Review of a minibinder against a Lactobacillales helix-turn-helix regulator

The starting design was an 87-residue minibinder that laid its first helix across a largely helical face of its target, a helix-turn-helix transcriptional regulator from Lactobacillales.

Target sequence: MTTWKKFKKSITSIPEDEMTIIDTLSYLQSERIRRGISQKYLAEKIGMKQPQLAKIERMESVPSLTTLNRYAHGLGLEIRMQIIPESKLTSN

Starting design: SFDVSKLSKMERIIVFRILIYILLKHGALSKKEANKHRKRYLRLIGFDDGEDYEDDDEFDEDEEPNEEKEIELLQFLLSLAKKVVNQ

The two are predicted to dock like this:
């Protein structure tokens, strides 16, 4: 486990499911930036006003699954949910 | 021990976003302060988001991309986040 992952795991003031959503959104945002896609362009592509997308990316509240799916779909990515036993963790 | 200078560019972007969220959640940054850091971070990594929100364009920083300053900002935010998380 990397030192960054260890630091994240030590954060107990934020619920684990909330941290997972924030991780997912942070990954999506970093992917948008890596691809050179502006916030304005992505907002237009997914049918969203740029101020709305800006609020999502600022993580001022935990975004809904619908919001995350629209974001991911705009990048040609898909979010899938799995129900797994607590004793069998997946990476990410 | 955690050394942000050893992270890839993509990893640093992820770390920045999560650190800002932690600091907002704990009240260590206001929304306005967080937005200033977000705008500066984009300048430091040389990324144009295709629009500026003129809310605070009075802080027109003509700052060129600079990886060393990017890492310094991350180190500052990380130190602040460690302080509020460990309380």

That helix ran from target S30 and I33, past W4 and S26, to I14 and E18. The binder's second helix met target R58, a loop reached R32 and Q39, and the third helix covered F7 and I11. All structures and outcomes here were computed, and none was confirmed by experiment.

The first round made the substitutions M10Q/I13L/I18N. Binder M10 had rested on target Y27, S30 and E31, I13 on S30 and I33, and I18 on W4 and S26. For this variant, predicted affinity improved, and it became the current lead. Q10 hydrogen-bonded to target S30 and E31, and N18 to D23, while L13 kept the same partners. Pairing polar groups may have helped.

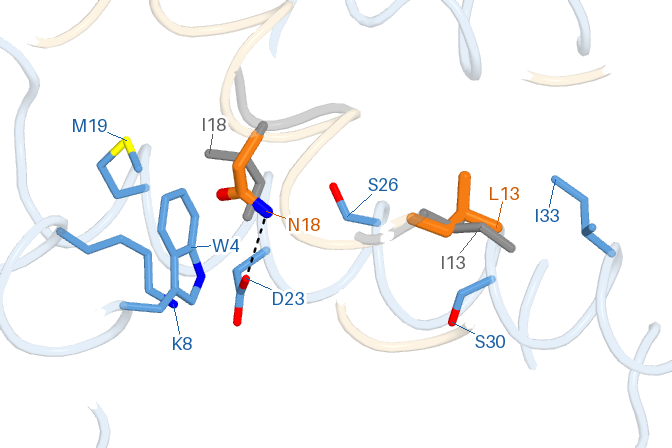
I18N and I13L near target W4, D23, S30 and I33, with old side chains gray, new ones orange and target residues blue. Dashes in these pictures mark polar contacts in a single prediction; the text goes by what most predictions agree on, which may be fewer bonds.

Round two tried L24I/D49R. Binder L24 had grazed target R58, while D49 formed a salt bridge with R32 and bonded to the Q39 backbone. Predicted binding was weaker, and the lead stayed. Neither new residue held a lasting contact, and target R32 may have repelled the arginine.

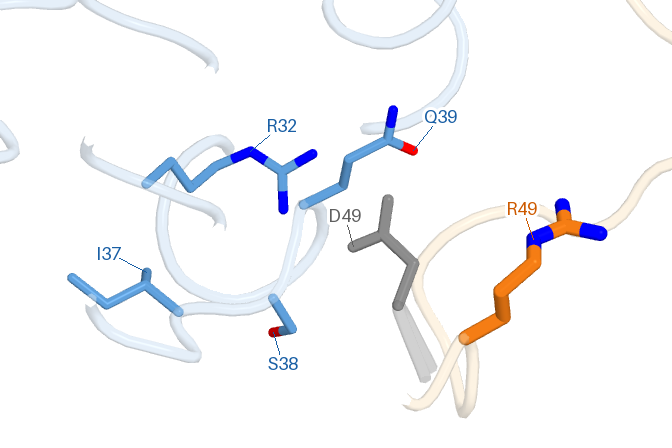
D49R beside target R32 and Q39.

In N18H/Y21K/L24Q/H26S, the old binder residues had hydrogen-bonded to target D23 (N18), E18 (Y21) and S13 (H26), or brushed R58 (L24). After these substitutions, modelled affinity was far lower. H18 still bonded to target D23, but K21 left I14 and E18 and bonded to Q29, and S26 scarcely reached S13. Losing the tyrosine was a plausible cause.

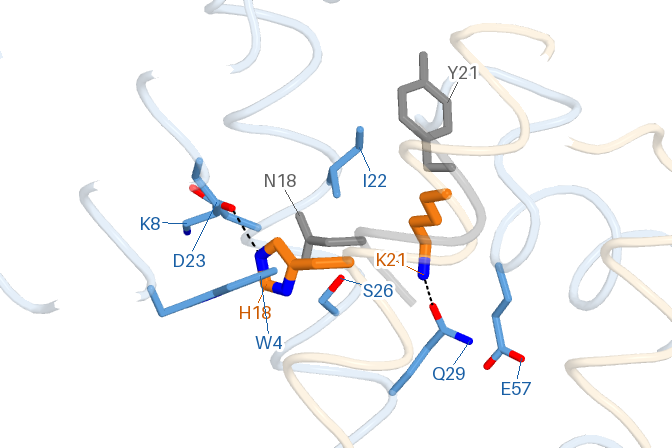
N18H and Y21K among target W4, I22, D23 and Q29.

Next came N18L/I22W/D49S. Binder N18 had touched target W4 and D23, I22 had met I11 and M19, and D49 had paired with R32. For this variant, predicted affinity declined sharply. The binder could not be placed reliably, so crowding by the tryptophan remained only a guess.

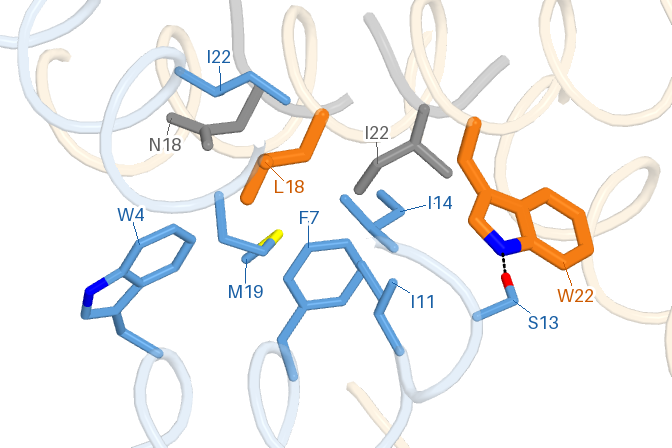
N18L and I22W near target W4, I11 and M19.

Round five tried F2N/Y21K/N35W/A81M. Binder F2 had covered target T3 and W4, and Y21 had lain against I14, E18, I22 and M59. Binder N35 and A81 had skimmed target R58 and F7, respectively. Computed binding was much weaker. No dependable arrangement emerged, perhaps because aromatic packing had been removed.

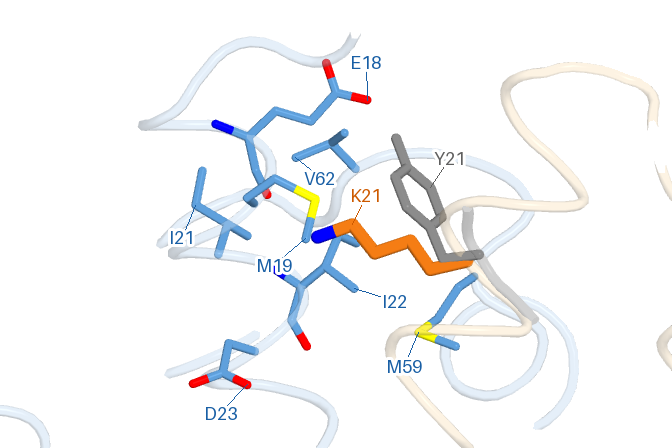
Y21K laid onto the earlier design's pose, near target E18, I22 and M59.

H26L/E51Q replaced a histidine that had bonded to target S13 and a glutamate resting on target Q39. Afterward, predicted affinity was about the same, and the lead was kept. L26 retained only the packing on target I14, while Q51 hydrogen-bonded to Q39. The bond to target S13 seemed dispensable, or its loss was offset.

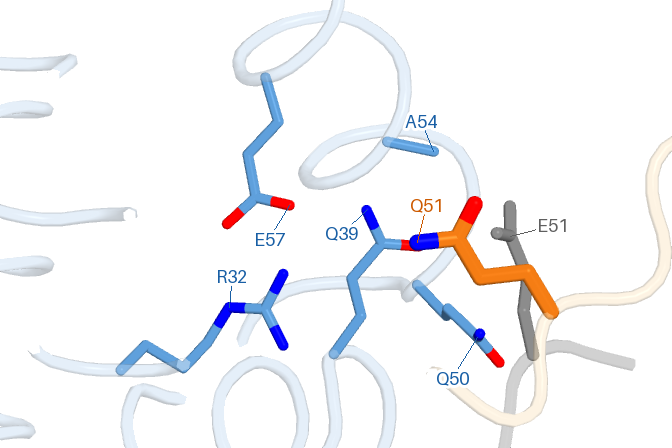
E51Q near target Q39 and Q50.

Round seven made F2H/F47M/Y53F/V85F. Binder F2 had contacted target T3 and W4; F47, I33 and G36; Y53, Q50, P51 and A54; and V85, F7 and I11. For this variant, modelled affinity declined steeply. H2 only grazed target M1, M47 kept just I33, and F53 just Q50, while F85 retained its partners. Thinner packing at several sites probably added up.

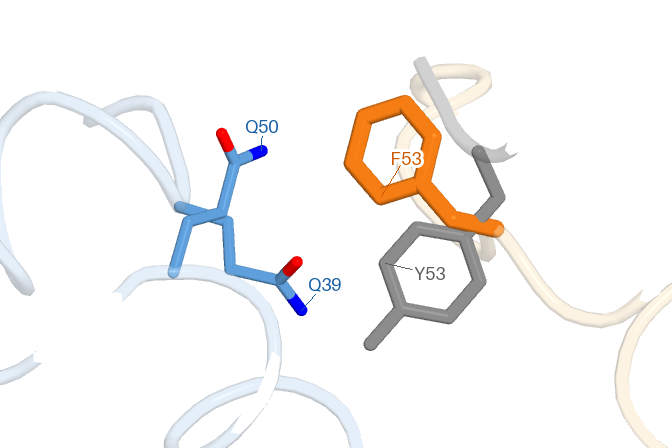
Y53F near target Q39 and Q50, with the old binder laid onto the new pose.

R17V/I22A/F47V/K82W followed. Binder R17 had lain along target S26, Q29 and M59, I22 on I11 and M19, F47 on I33 and G36, and K82 on F7. Predicted binding was essentially unchanged, so the lead stood. V17 still met target S26 and M59, V47 met I33 and W82 met F7, while A22 hardly touched anything. The remaining packing apparently sufficed.

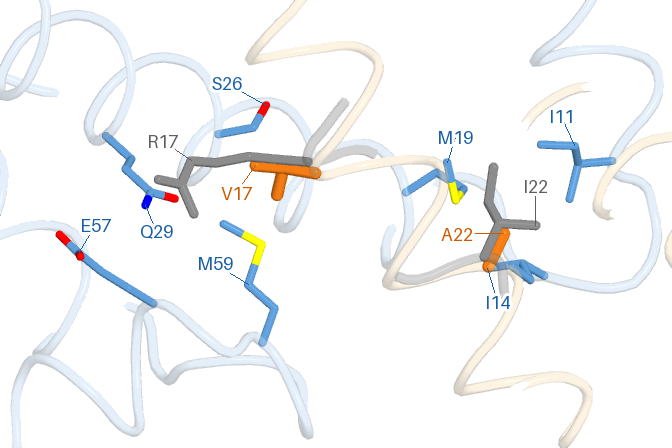
R17V and I22A near target I11, M19, S26 and M59.

Round nine tried L13V/D49N/N86I. Binder L13 had touched target S30 and I33, D49 had engaged R32 and Q39, and N86 had no regular partner. Afterward, computed affinity was about the same, and the lead remained. V13 kept only target S30, N49 lost the salt bridge, and I86 stayed unengaged. This suggested that the missing bridge alone did not explain round two.

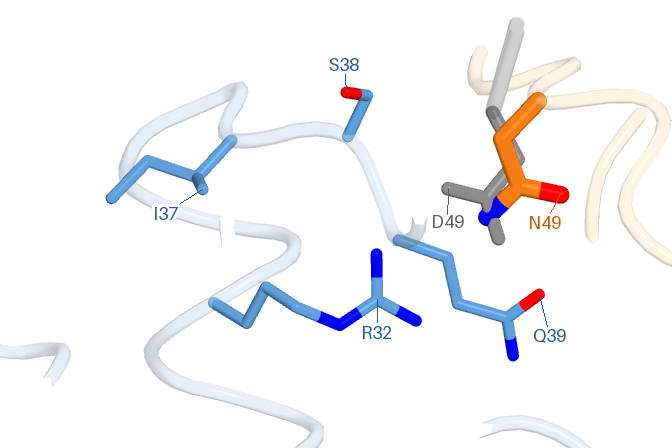
D49N beside target R32 and Q39.

N18R/Y21I/V85M altered binder residues that had contacted target W4 and D23 (N18), the patch around E18 (Y21), and F7 and I11 (V85). For this variant, predicted affinity declined greatly. Its placement was too uncertain to read contacts from, though isoleucine could not have supplied the tyrosine's hydrogen bond.

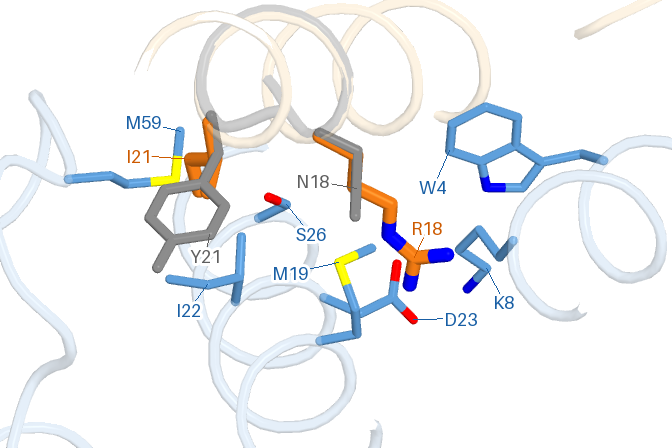
N18R and Y21I laid onto the earlier design's pose, near target W4, I22, D23 and M59.

Round eleven made L13I/N18I/R38D/D62N. Binder L13 had sat on target S30 and I33, N18 had bonded to D23, and R38 to the R58 backbone, while D62 had no stable contact. Predicted binding was stronger, and this became the current lead. The restored I18 packed against target W4, D23 and S26, and binder I20 and L24 reached target M59, although D38 nearly let go of R58. Better nonpolar packing may have outweighed the lost bonds. With both isoleucines back, M10Q looked the likelier source of the first gain.

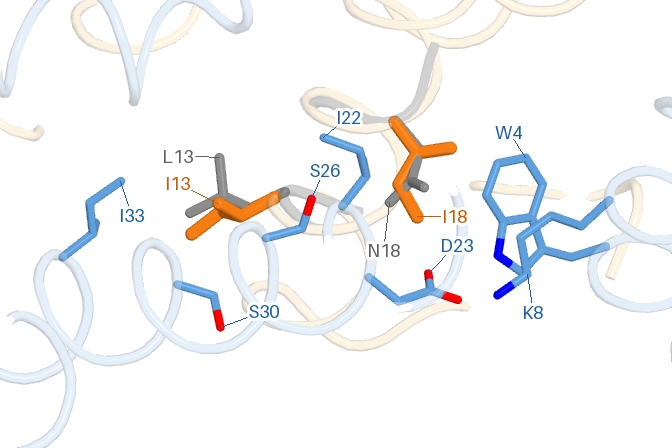
N18I and L13I near target W4, D23, S26, S30 and I33.

S1F/L19W/Y21L/K25D came next. Binder S1 had brushed target T3, L19 had leaned on W4, and Y21 and K25 had both engaged I14 and E18. After these substitutions, expected affinity was far lower. The model found no trustworthy placement. Removing both polar partners of target E18 and setting an acid beside it was a possible cause.

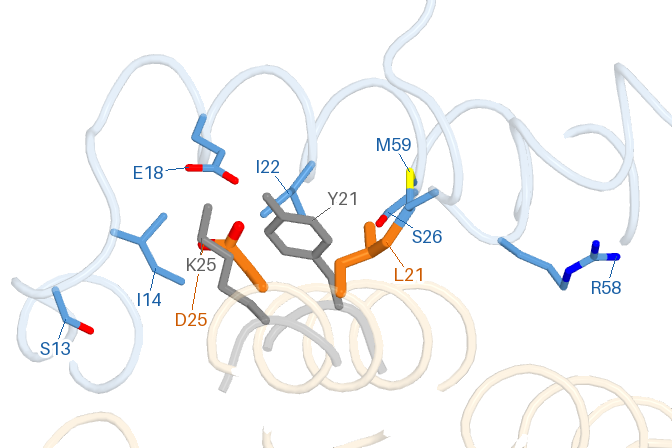
Y21L and K25D near target I14, E18, I22 and M59.

Round thirteen tried F2Y/D38L/D49V. Binder F2 had touched target T3, D38 had grazed R58, and D49 had paired with R32. For this variant, modelled affinity declined heavily. The complex was poorly defined, leaving no contacts to explain the drop.

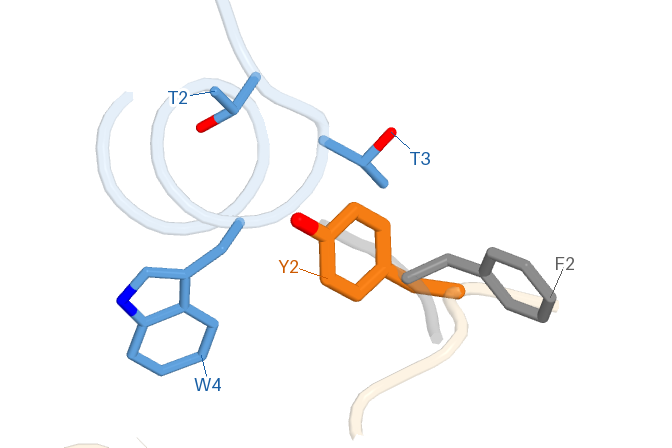
F2Y laid onto the earlier design's pose, near target T3 and W4.

R17M/D38R replaced an arginine then bonded to target Q29 and the E57 backbone, and an aspartate at the edge of target R58. Predicted binding was stronger, giving a new current lead. M17 packed against target S26, Q29 and M59, and R38 bonded to the backbone of E57 and R58. Position 38 may have been the better home for arginine, though neither substitution was tested alone.

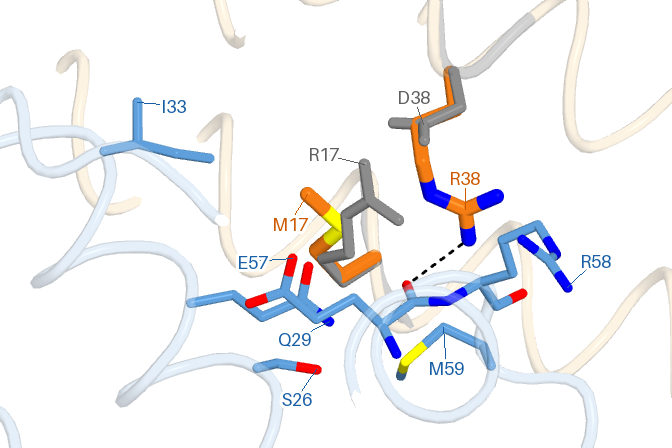
R17M and D38R among target S26, Q29, E57, R58 and M59.

Round fifteen made I18K/I22Q/K31Y/R38Q. Binder I18 had rested on target W4, D23 and S26, I22 on I11, K31 on E60, and R38 on R58. Afterward, computed affinity was much lower. K18 gained a salt bridge with target D23, but both it and binder L19 lost W4. Q22 made only glancing contact, Y31 stayed on target E60, and Q38 lost the backbone bonds. The new charge pair apparently could not repay those losses.

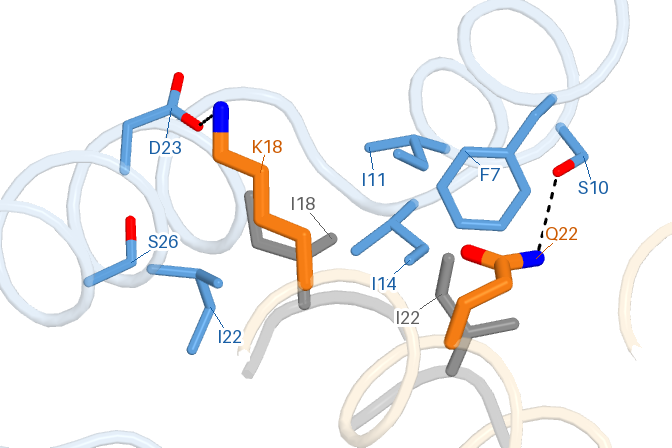
I18K and I22Q near target I11, I14, D23 and S26.

In M17E/R38E/L78A/V85A, binder M17 had covered target S26, Q29 and M59, R38 had held the E57 and R58 backbone, and L78 and V85 had shared F7. For this variant, predicted affinity declined. E17 hydrogen-bonded to target Q29 but left S26 and M59, E38 lost the backbone bonds, and the alanines barely reached the target. Reduced packing and added acids near target E57 probably contributed.

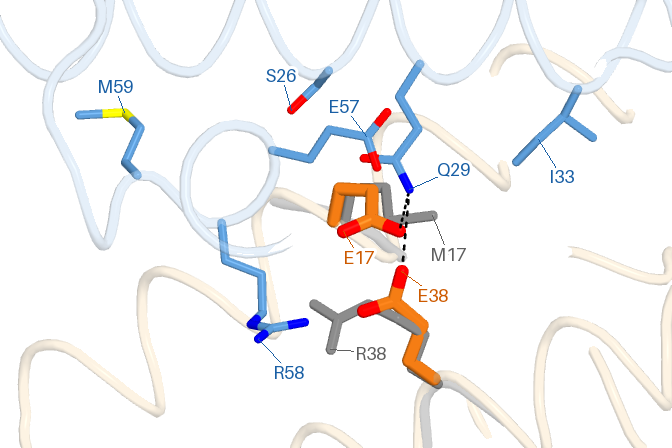
M17E and R38E among target Q29, E57, R58 and M59.

The best design overall came from round fourteen. After the reversions, it differed from the start only by M10Q/R17M/D62N, yet it was predicted to bind far better, with a confidently modelled interface.

Final design: SFDVSKLSKQERIIVFMILIYILLKHGALSKKEANKHRKRYLRLIGFDDGEDYEDDDEFDENEEPNEEKEIELLQFLLSLAKKVVNQ

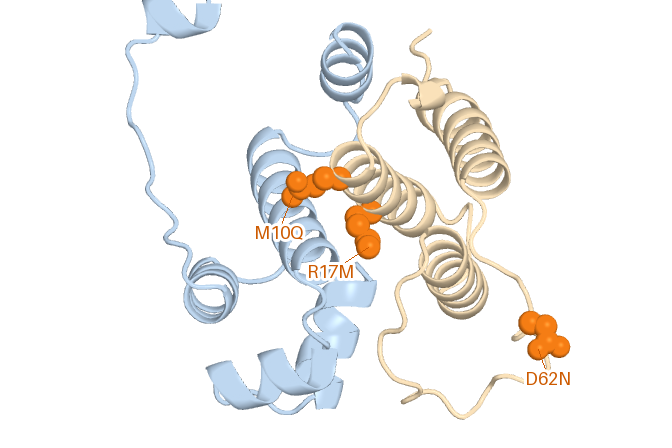
The whole final complex, with the target pale blue, the binder pale orange and side chains that differ from the start as orange spheres.

The predictions favored an interface carried by the binder's first helix: glutamine at 10 to bond with target S30 and E31, methionine at 17 against S26 and M59, and aliphatic residues at 15, 18 and 19 around W4. They also favored tyrosine at 21 and lysine at 25 facing target I14 and E18. Support came from binder F2 on target T3 and W4, R38 on the backbone at E57 and R58, and the nonpolar L78 and V85 on F7.

Every variant replacing binder Y21 or F2 fared far worse in the predictions, as did those with histidine, leucine, arginine or lysine at 18. Arginine at 49, near target R32, also looked worth avoiding, whereas smaller side chains at binder 13, 22 and 47 could be tolerated. Because substitutions always came in groups, each of these preferences remained an inference.